# Side-chain requirements of a minibinder for an acidic site on a SUMO-like domain

A surface rich in carboxylates is difficult to bind, because charged groups give up their water reluctantly and a partner must compensate for whatever it displaces. The site considered here, on a Rad60/SUMO-like domain-containing protein from the grasses (Poaceae), posed this problem with acidic loops and strands interspersed with nonpolar side chains. All structures and outcomes described here were predicted computationally, and none was measured.

Target sequence: MITLKVLDNEGRRAVHTMRTSDKLQALMDAYYAKASDVTYGTGTFMFDGSVRLRGCKTPADLDLNDGDEIEFYETQVGGGRGCA

Starting minibinder: SEEEKRRRLRANMVELVEYFTKEHGLGAEKIRAAFAQYANDPRFVKLTQNLVELRGQIAALEAAGKGGSEEGQKLRRRLARAEAVFEQLVAQQ

Computed backbone of the complex, before any changes:
């Protein structure tokens, strides 16, 4: 189990605990469920400023560690949801 | 905090210019141009911050004799991914 932190550009922080073998879609869905002011699927989740998270990937796939931060950026549409 | 962010970005530029010119053969002028173009892009700022942080974490593991460890290999994969993105941005200059 690892805990990941989602930080948006407004400084809002949400935490999500998951197995390193669980799909990151669960983290994305949990974030959208809590961020009522954000339309589902309208943002991009980024890691290390370089990797766009895809929902079909796992923390193990991306070498995520416990306590790592994921950046959420609104206004980017498409490209970041599910496997493509 | 905005002044601190600008100071950090400038410090990161100095380190990364030295690193990428020496280790990757990138042109210093192109690196500086990328910093000028993307100074207000939060994704670029985070990318450069993570590059510096990953390099520091790897150096610490190497100093502890753990550079060949699973954690060290993990950090090197993360660094390589971030470097590839950075090099693409610099190549566009």

The starting design met the target through helices 3 and 4. Helix 3 lay across target residues D48, G49, E69, E71 and Y73, while helix 4 faced the target segments from F47 to V51 and from L62 to D68. Each step was made from the best design so far and compared with it.

## 1. K74R/R78K

With K74R/R78K, predicted affinity decreased sharply. In helix 4, K74 had packed against target D63 and hydrogen-bonded to N65 and the L64 backbone, while R78 had formed salt bridges with target D48 and D68. The variant could not be placed reliably on the target. Since charge was conserved, side-chain shape probably mattered at one or both positions.

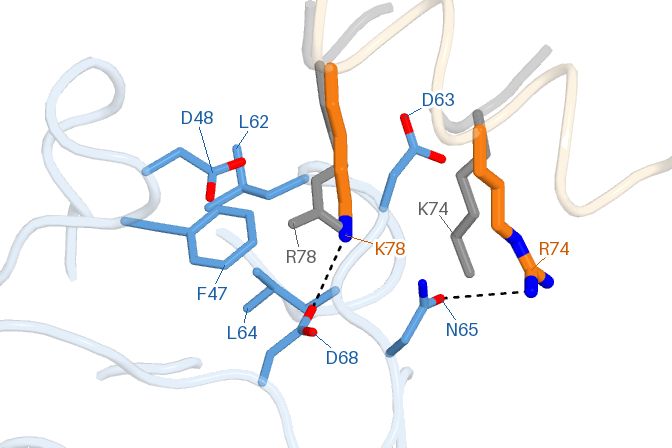
K74R/R78K near target D48, D63, N65 and D68, with old side chains in gray, new ones in orange and target residues in blue. Here and below, any dashes link polar atoms that lie close in one sampled model; only those that persist from model to model count as bonds in the text.

## 2. A82E

The mutation A82E made the modelled interaction much weaker. The helix 4 alanine had only grazed target S50, and with glutamate no dependable binding arrangement emerged. A larger, negative side chain may have been crowded there or repelled by target D48.

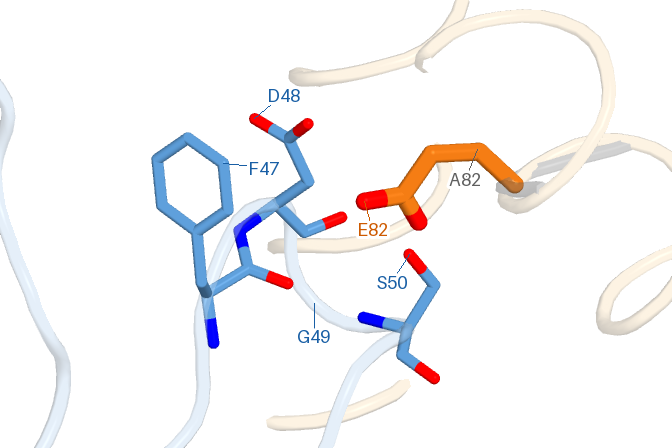
A82E laid onto the earlier design's pose, beside target F47, D48, G49 and S50.

## 3. R77K

Computed binding went down steeply with R77K. This helix 4 arginine had formed a salt bridge with target D63, whereas the lysine variant had no well-defined position. Lysine retains the charge, so the longer reach or broader hydrogen bonding of arginine was probably important.

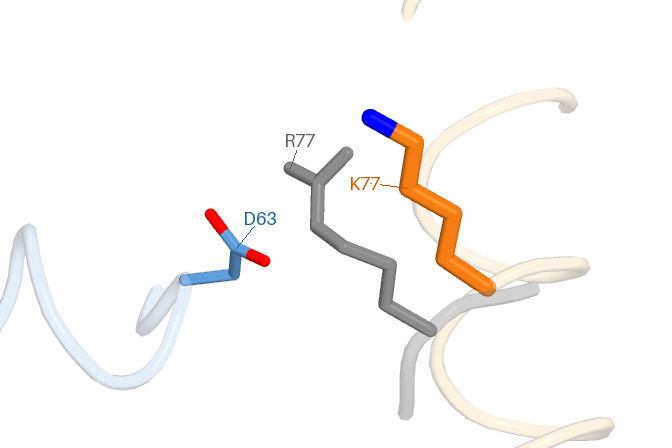
R77K beside target D63.

## 4. K46R/R81K

K46R/R81K caused a large decrease in predicted affinity. K46 in helix 3 had paired with target E69 and E71. R81 in helix 4 had rested on target V51, hydrogen-bonded to the L62 backbone and formed a salt bridge with D63. The new complex was uncertain, and the effects of the two mutations could not be separated.

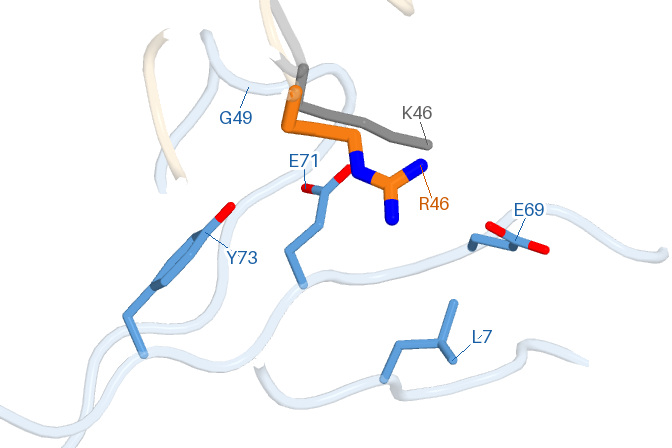
K46R among target L7, G49, E69, E71 and Y73.

## 5. R78H/A82S

The modelled interaction got weaker with R78H/A82S, though less drastically than in the preceding steps. Histidine is shorter than arginine and mostly neutral, so it would be unlikely to preserve the salt bridges to target D48 and D68. Serine added a hydroxyl where the binder had approached target S50. Without a trustworthy structure, the milder loss remained unexplained.

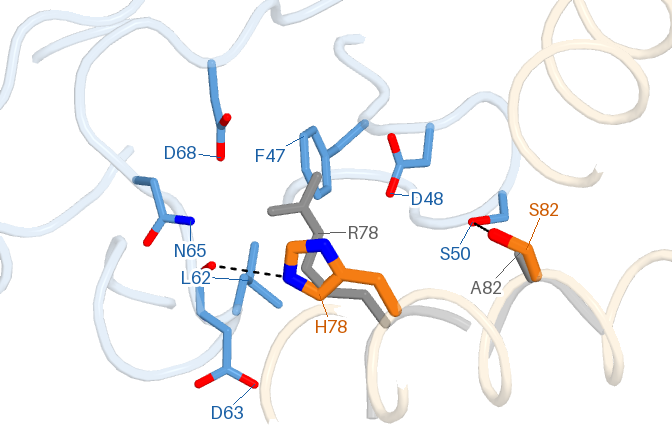
R78H/A82S near target F47, D48, S50, D63 and D68.

## 6. N50Y/R81V

After N50Y/R81V, computed binding went far down. N50 in helix 3 had hydrogen-bonded to the backbone of target D48, and tyrosine brought a bulky ring to that close approach. Valine could not reproduce the polar bonds of binder R81 to target L62 and D63. Either change might explain why the variant found no convincing fit.

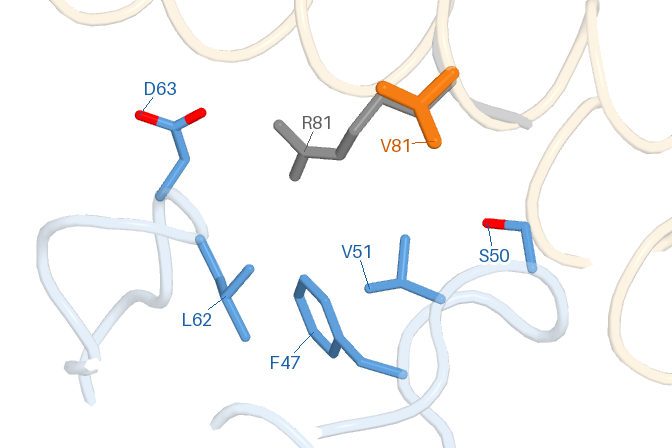
R81V superimposed on the earlier design's pose, near target V51, L62 and D63.

## 7. R43Y/L47T

Predicted affinity decreased greatly with R43Y/L47T. In helix 3, R43 had lain against target Y73 and L47 against target G49, but the variant's placement was unreliable. Glycine leaves backbone exposed for a neighbour to cover, which the smaller, polar threonine may have done poorly, although the tyrosine could also have been responsible.

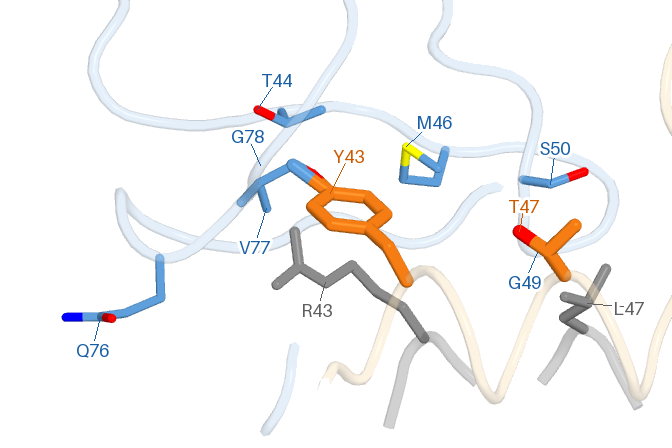
R43Y/L47T near target T44, M46, G49 and S50.

## 8. R77N

R77N left the modelled interaction far weaker. A short, neutral amide cannot form the salt bridge that R77 had made with target D63, and no clear binding mode remained. Together with R77K, this suggested that the position needed the charge and geometry of arginine in combination.

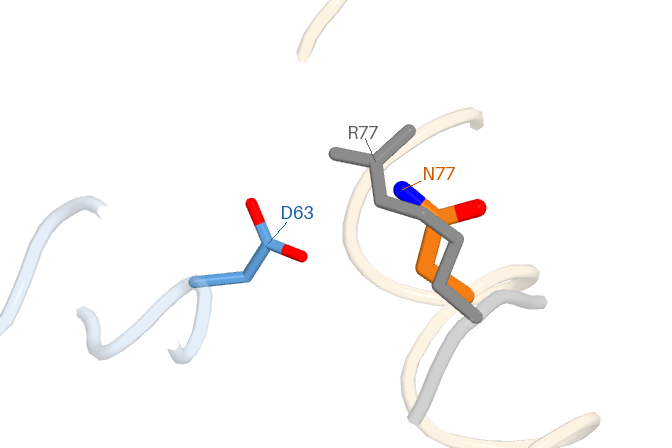
R77N beside target D63.

## 9. K74S/R78M

K74S/R78M sent computed binding sharply down. Methionine might have imitated the packing of binder R78 against target F47, but not its pairing with D48 and D68. Serine was probably too short to replace binder K74 at target N65. With both positive charges removed from helix 4, the complex was poorly defined.

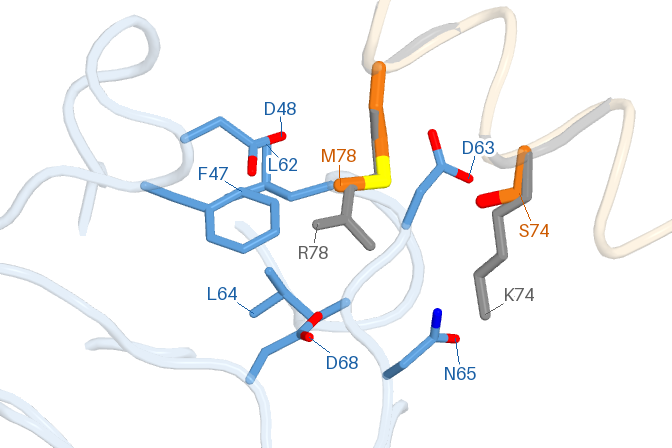
K74S/R78M laid onto the earlier design's pose, near target F47, D48, D63, N65 and D68.

## 10. K46N/L47R

A large decrease in predicted affinity followed K46N/L47R. Helix 3 lost the lysine that had paired with target E69 and E71, along with the leucine covering target G49, and the binder could no longer be positioned with confidence. Net charge was unchanged, which pointed to charge placement or nonpolar packing as the cause.

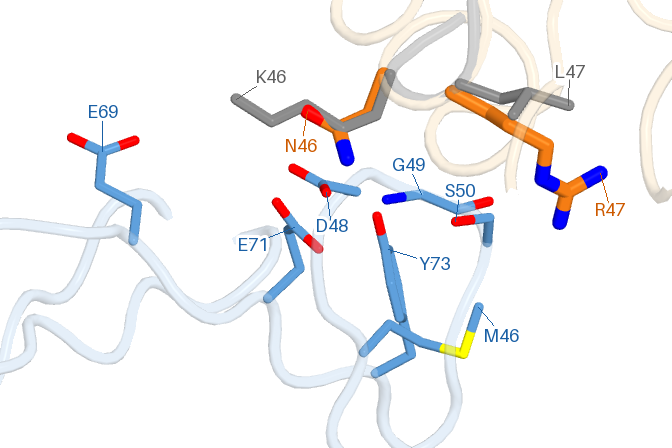
K46N/L47R overlaid on the earlier design's pose, near target G49, E69 and E71.

## 11. K46N/N50W

The modelled interaction became much weaker with K46N/N50W. The charge facing target E69 and E71 was again removed, and tryptophan replaced the small amide against target D48. Crowding at binder position 50 would fit both this result and step 6, but neither step isolated that position or gave a reliable structure. The starting design remained the best design so far.

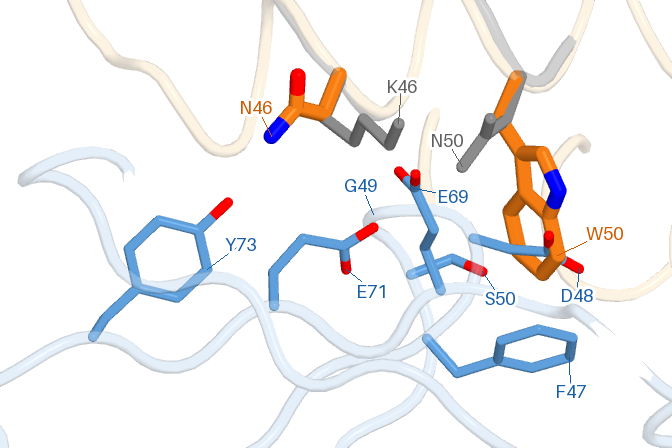
K46N/N50W laid onto the earlier design's pose, near target D48, G49, E69 and E71.

## 12. E71Q

With E71Q in the binder, predicted affinity increased, and the mutation was carried forward. The helix 4 glutamate had made no persistent contact, and glutamine only brushed target N65, so direct contacts explained little. Removing a negative charge near an acidic loop plausibly reduced repulsion.

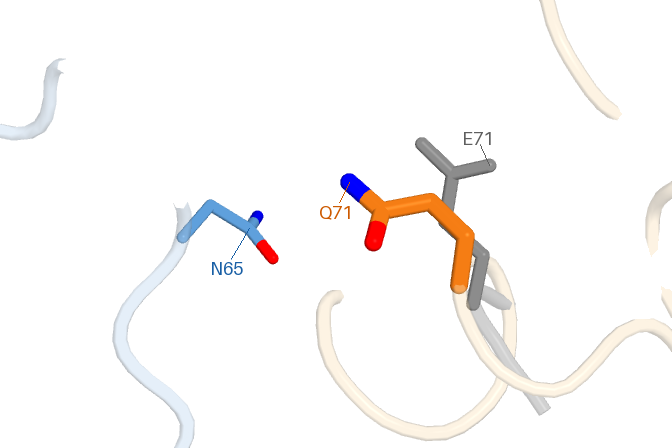
Binder E71Q beside target N65.

## 13. R43V/R81V

Computed binding went down heavily when R43V/R81V was added to the E71Q design. The binder's R43 had packed against target Y73, and its R81 had engaged target V51, L62 and D63. Valine offers neither the reach nor the charge of arginine, and no credible complex was obtained. As before, neither position was tested alone.

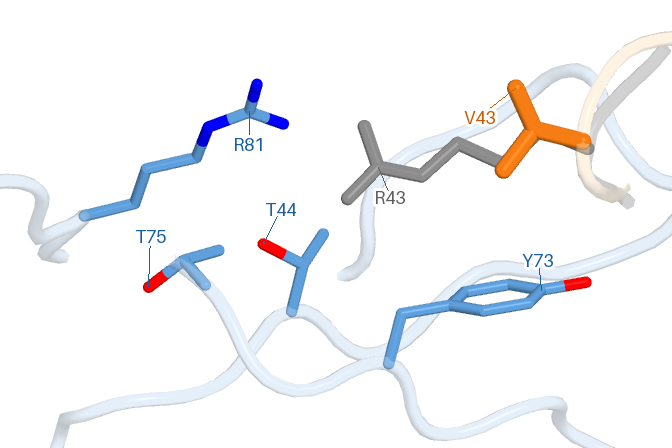
R43V superimposed on the earlier design's pose, with the target's T44, Y73, T75 and R81.

## 14. K74V

K74V greatly weakened the modelled interaction. In the best design so far, K74 packed against target D63 and hydrogen-bonded to N65, whereas the valine variant had no settled orientation. This single mutation isolated the lysine and suggested that the acidic loop favored a long, positive hydrogen-bond donor over a short nonpolar group.

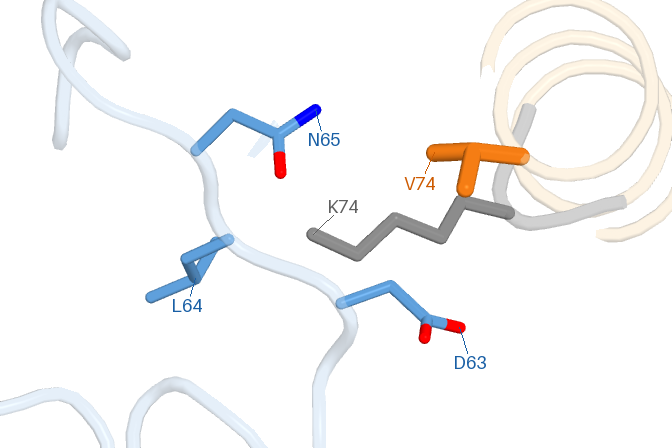
K74V beside target D63, L64 and N65.

## 15. K46A/E53R

Computed binding went up with K46A/E53R, and both mutations joined E71Q in the best design so far. Alanine gave up the salt bridge to target E71 and only skimmed target G49, E71 and Y73. Further along helix 3, E53 had lacked a lasting contact, whereas R53 formed a salt bridge with target D48. Binder N50 also switched its hydrogen bond from the target's D48 backbone to target E71, and binder L54 came to rest against D48. The charge reversal probably outweighed any cost of losing the lysine, although the mutations were not tested separately.

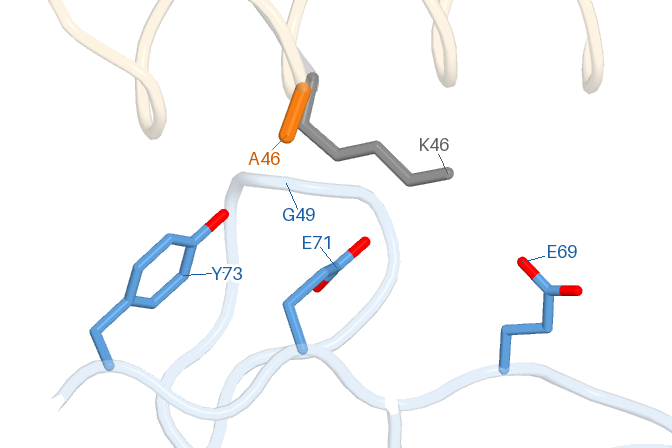
K46A near target G49, E69, E71 and Y73.

## 16. R53K/Q71E

Predicted affinity decreased with R53K/Q71E, and neither mutation was kept. Binder K53 did not maintain the salt bridge to target D48 or any other stable contact. Binder position 71 still lightly touched target N65 but was negative again. Both the lost ion pair and renewed repulsion may have contributed, the latter in agreement with step 12.

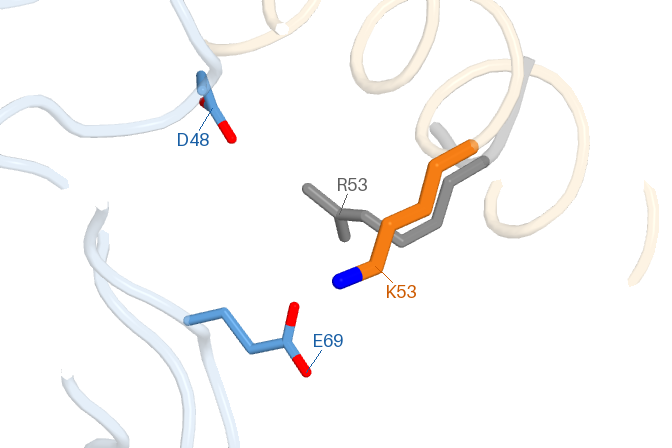
R53K near target D48 and E69.

## 17. A46Y/A82Y

A46Y/A82Y made the modelled interaction far weaker. Binder A46 had made glancing contact with target G49, E71 and Y73, as had A82 with target D48 and S50. The variant's binding geometry was unresolved, but one or both rings may have been too large. Limited room at position 82 would also fit the A82E result.

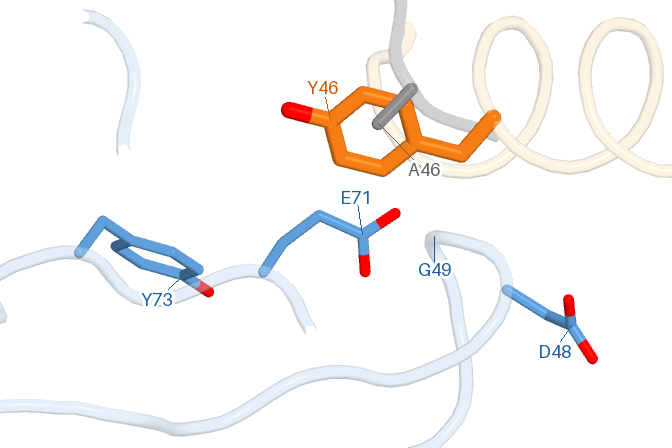
A46Y near target D48, G49, E71 and Y73.

## 18. A46K/N50A

With A46K/N50A, computed binding went up, and both mutations were retained. The restored lysine packed against target E71 where alanine had scarcely reached it, although no salt bridge returned. Binder A50 stayed against target D48 but lacked the asparagine's hydrogen bond to target E71, and binder L54 lost its packing on D48. These contacts did not readily explain the gain, which may have reflected added positive charge, an easier fit at position 50, or both.

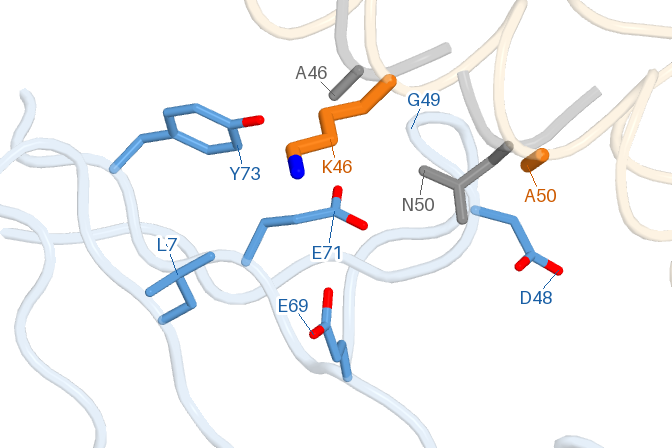
A46K/N50A near target D48, G49, E69, E71 and Y73.

## The final design and the preferences of the site

The best design overall came from step 18. It differed from the start by N50A/E53R/E71Q, and its predicted affinity was far higher.

Final minibinder: SEEEKRRRLRANMVELVEYFTKEHGLGAEKIRAAFAQYANDPRFVKLTQALVRLRGQIAALEAAGKGGSEQGQKLRRRLARAEAVFEQLVAQQ

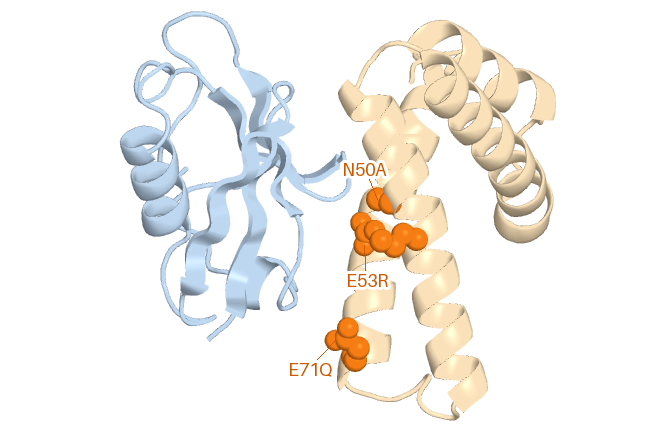
The whole final complex, with the target in pale blue, the binder in pale orange and side chains that differ from the start as orange spheres.

The predictions favored a row of long basic side chains on helix 4. Binder R77 and R81 paired with target D63, R78 bridged target D48 and D68, and K74 hydrogen-bonded to target N65. Single mutations supported lysine at 74 and arginine at 77, while the case for arginine at 78 and 81 rested on contacts and double mutations. On helix 3, the favored combination placed arginine at 53 against target D48, lysine at 46 against target E71, and a small alanine at 50.

Packing completed the interface, with binder R43 against target M46 and Y73, and binder L47 over target G49. Binder P42 and V85 rested on target Y73 and S50, respectively, but were never varied.

The predictions disfavored acidic residues at binder positions 71 and 82, and probably at 53. Variants with aromatic residues at 43, 46, 50 or 82 also fared poorly, although each carried a second mutation, and lysine was not a safe substitute for arginine. Overall, computed binding was best served by positive groups with the reach and shape to meet particular carboxylates, together with small side chains at positions 50 and 82.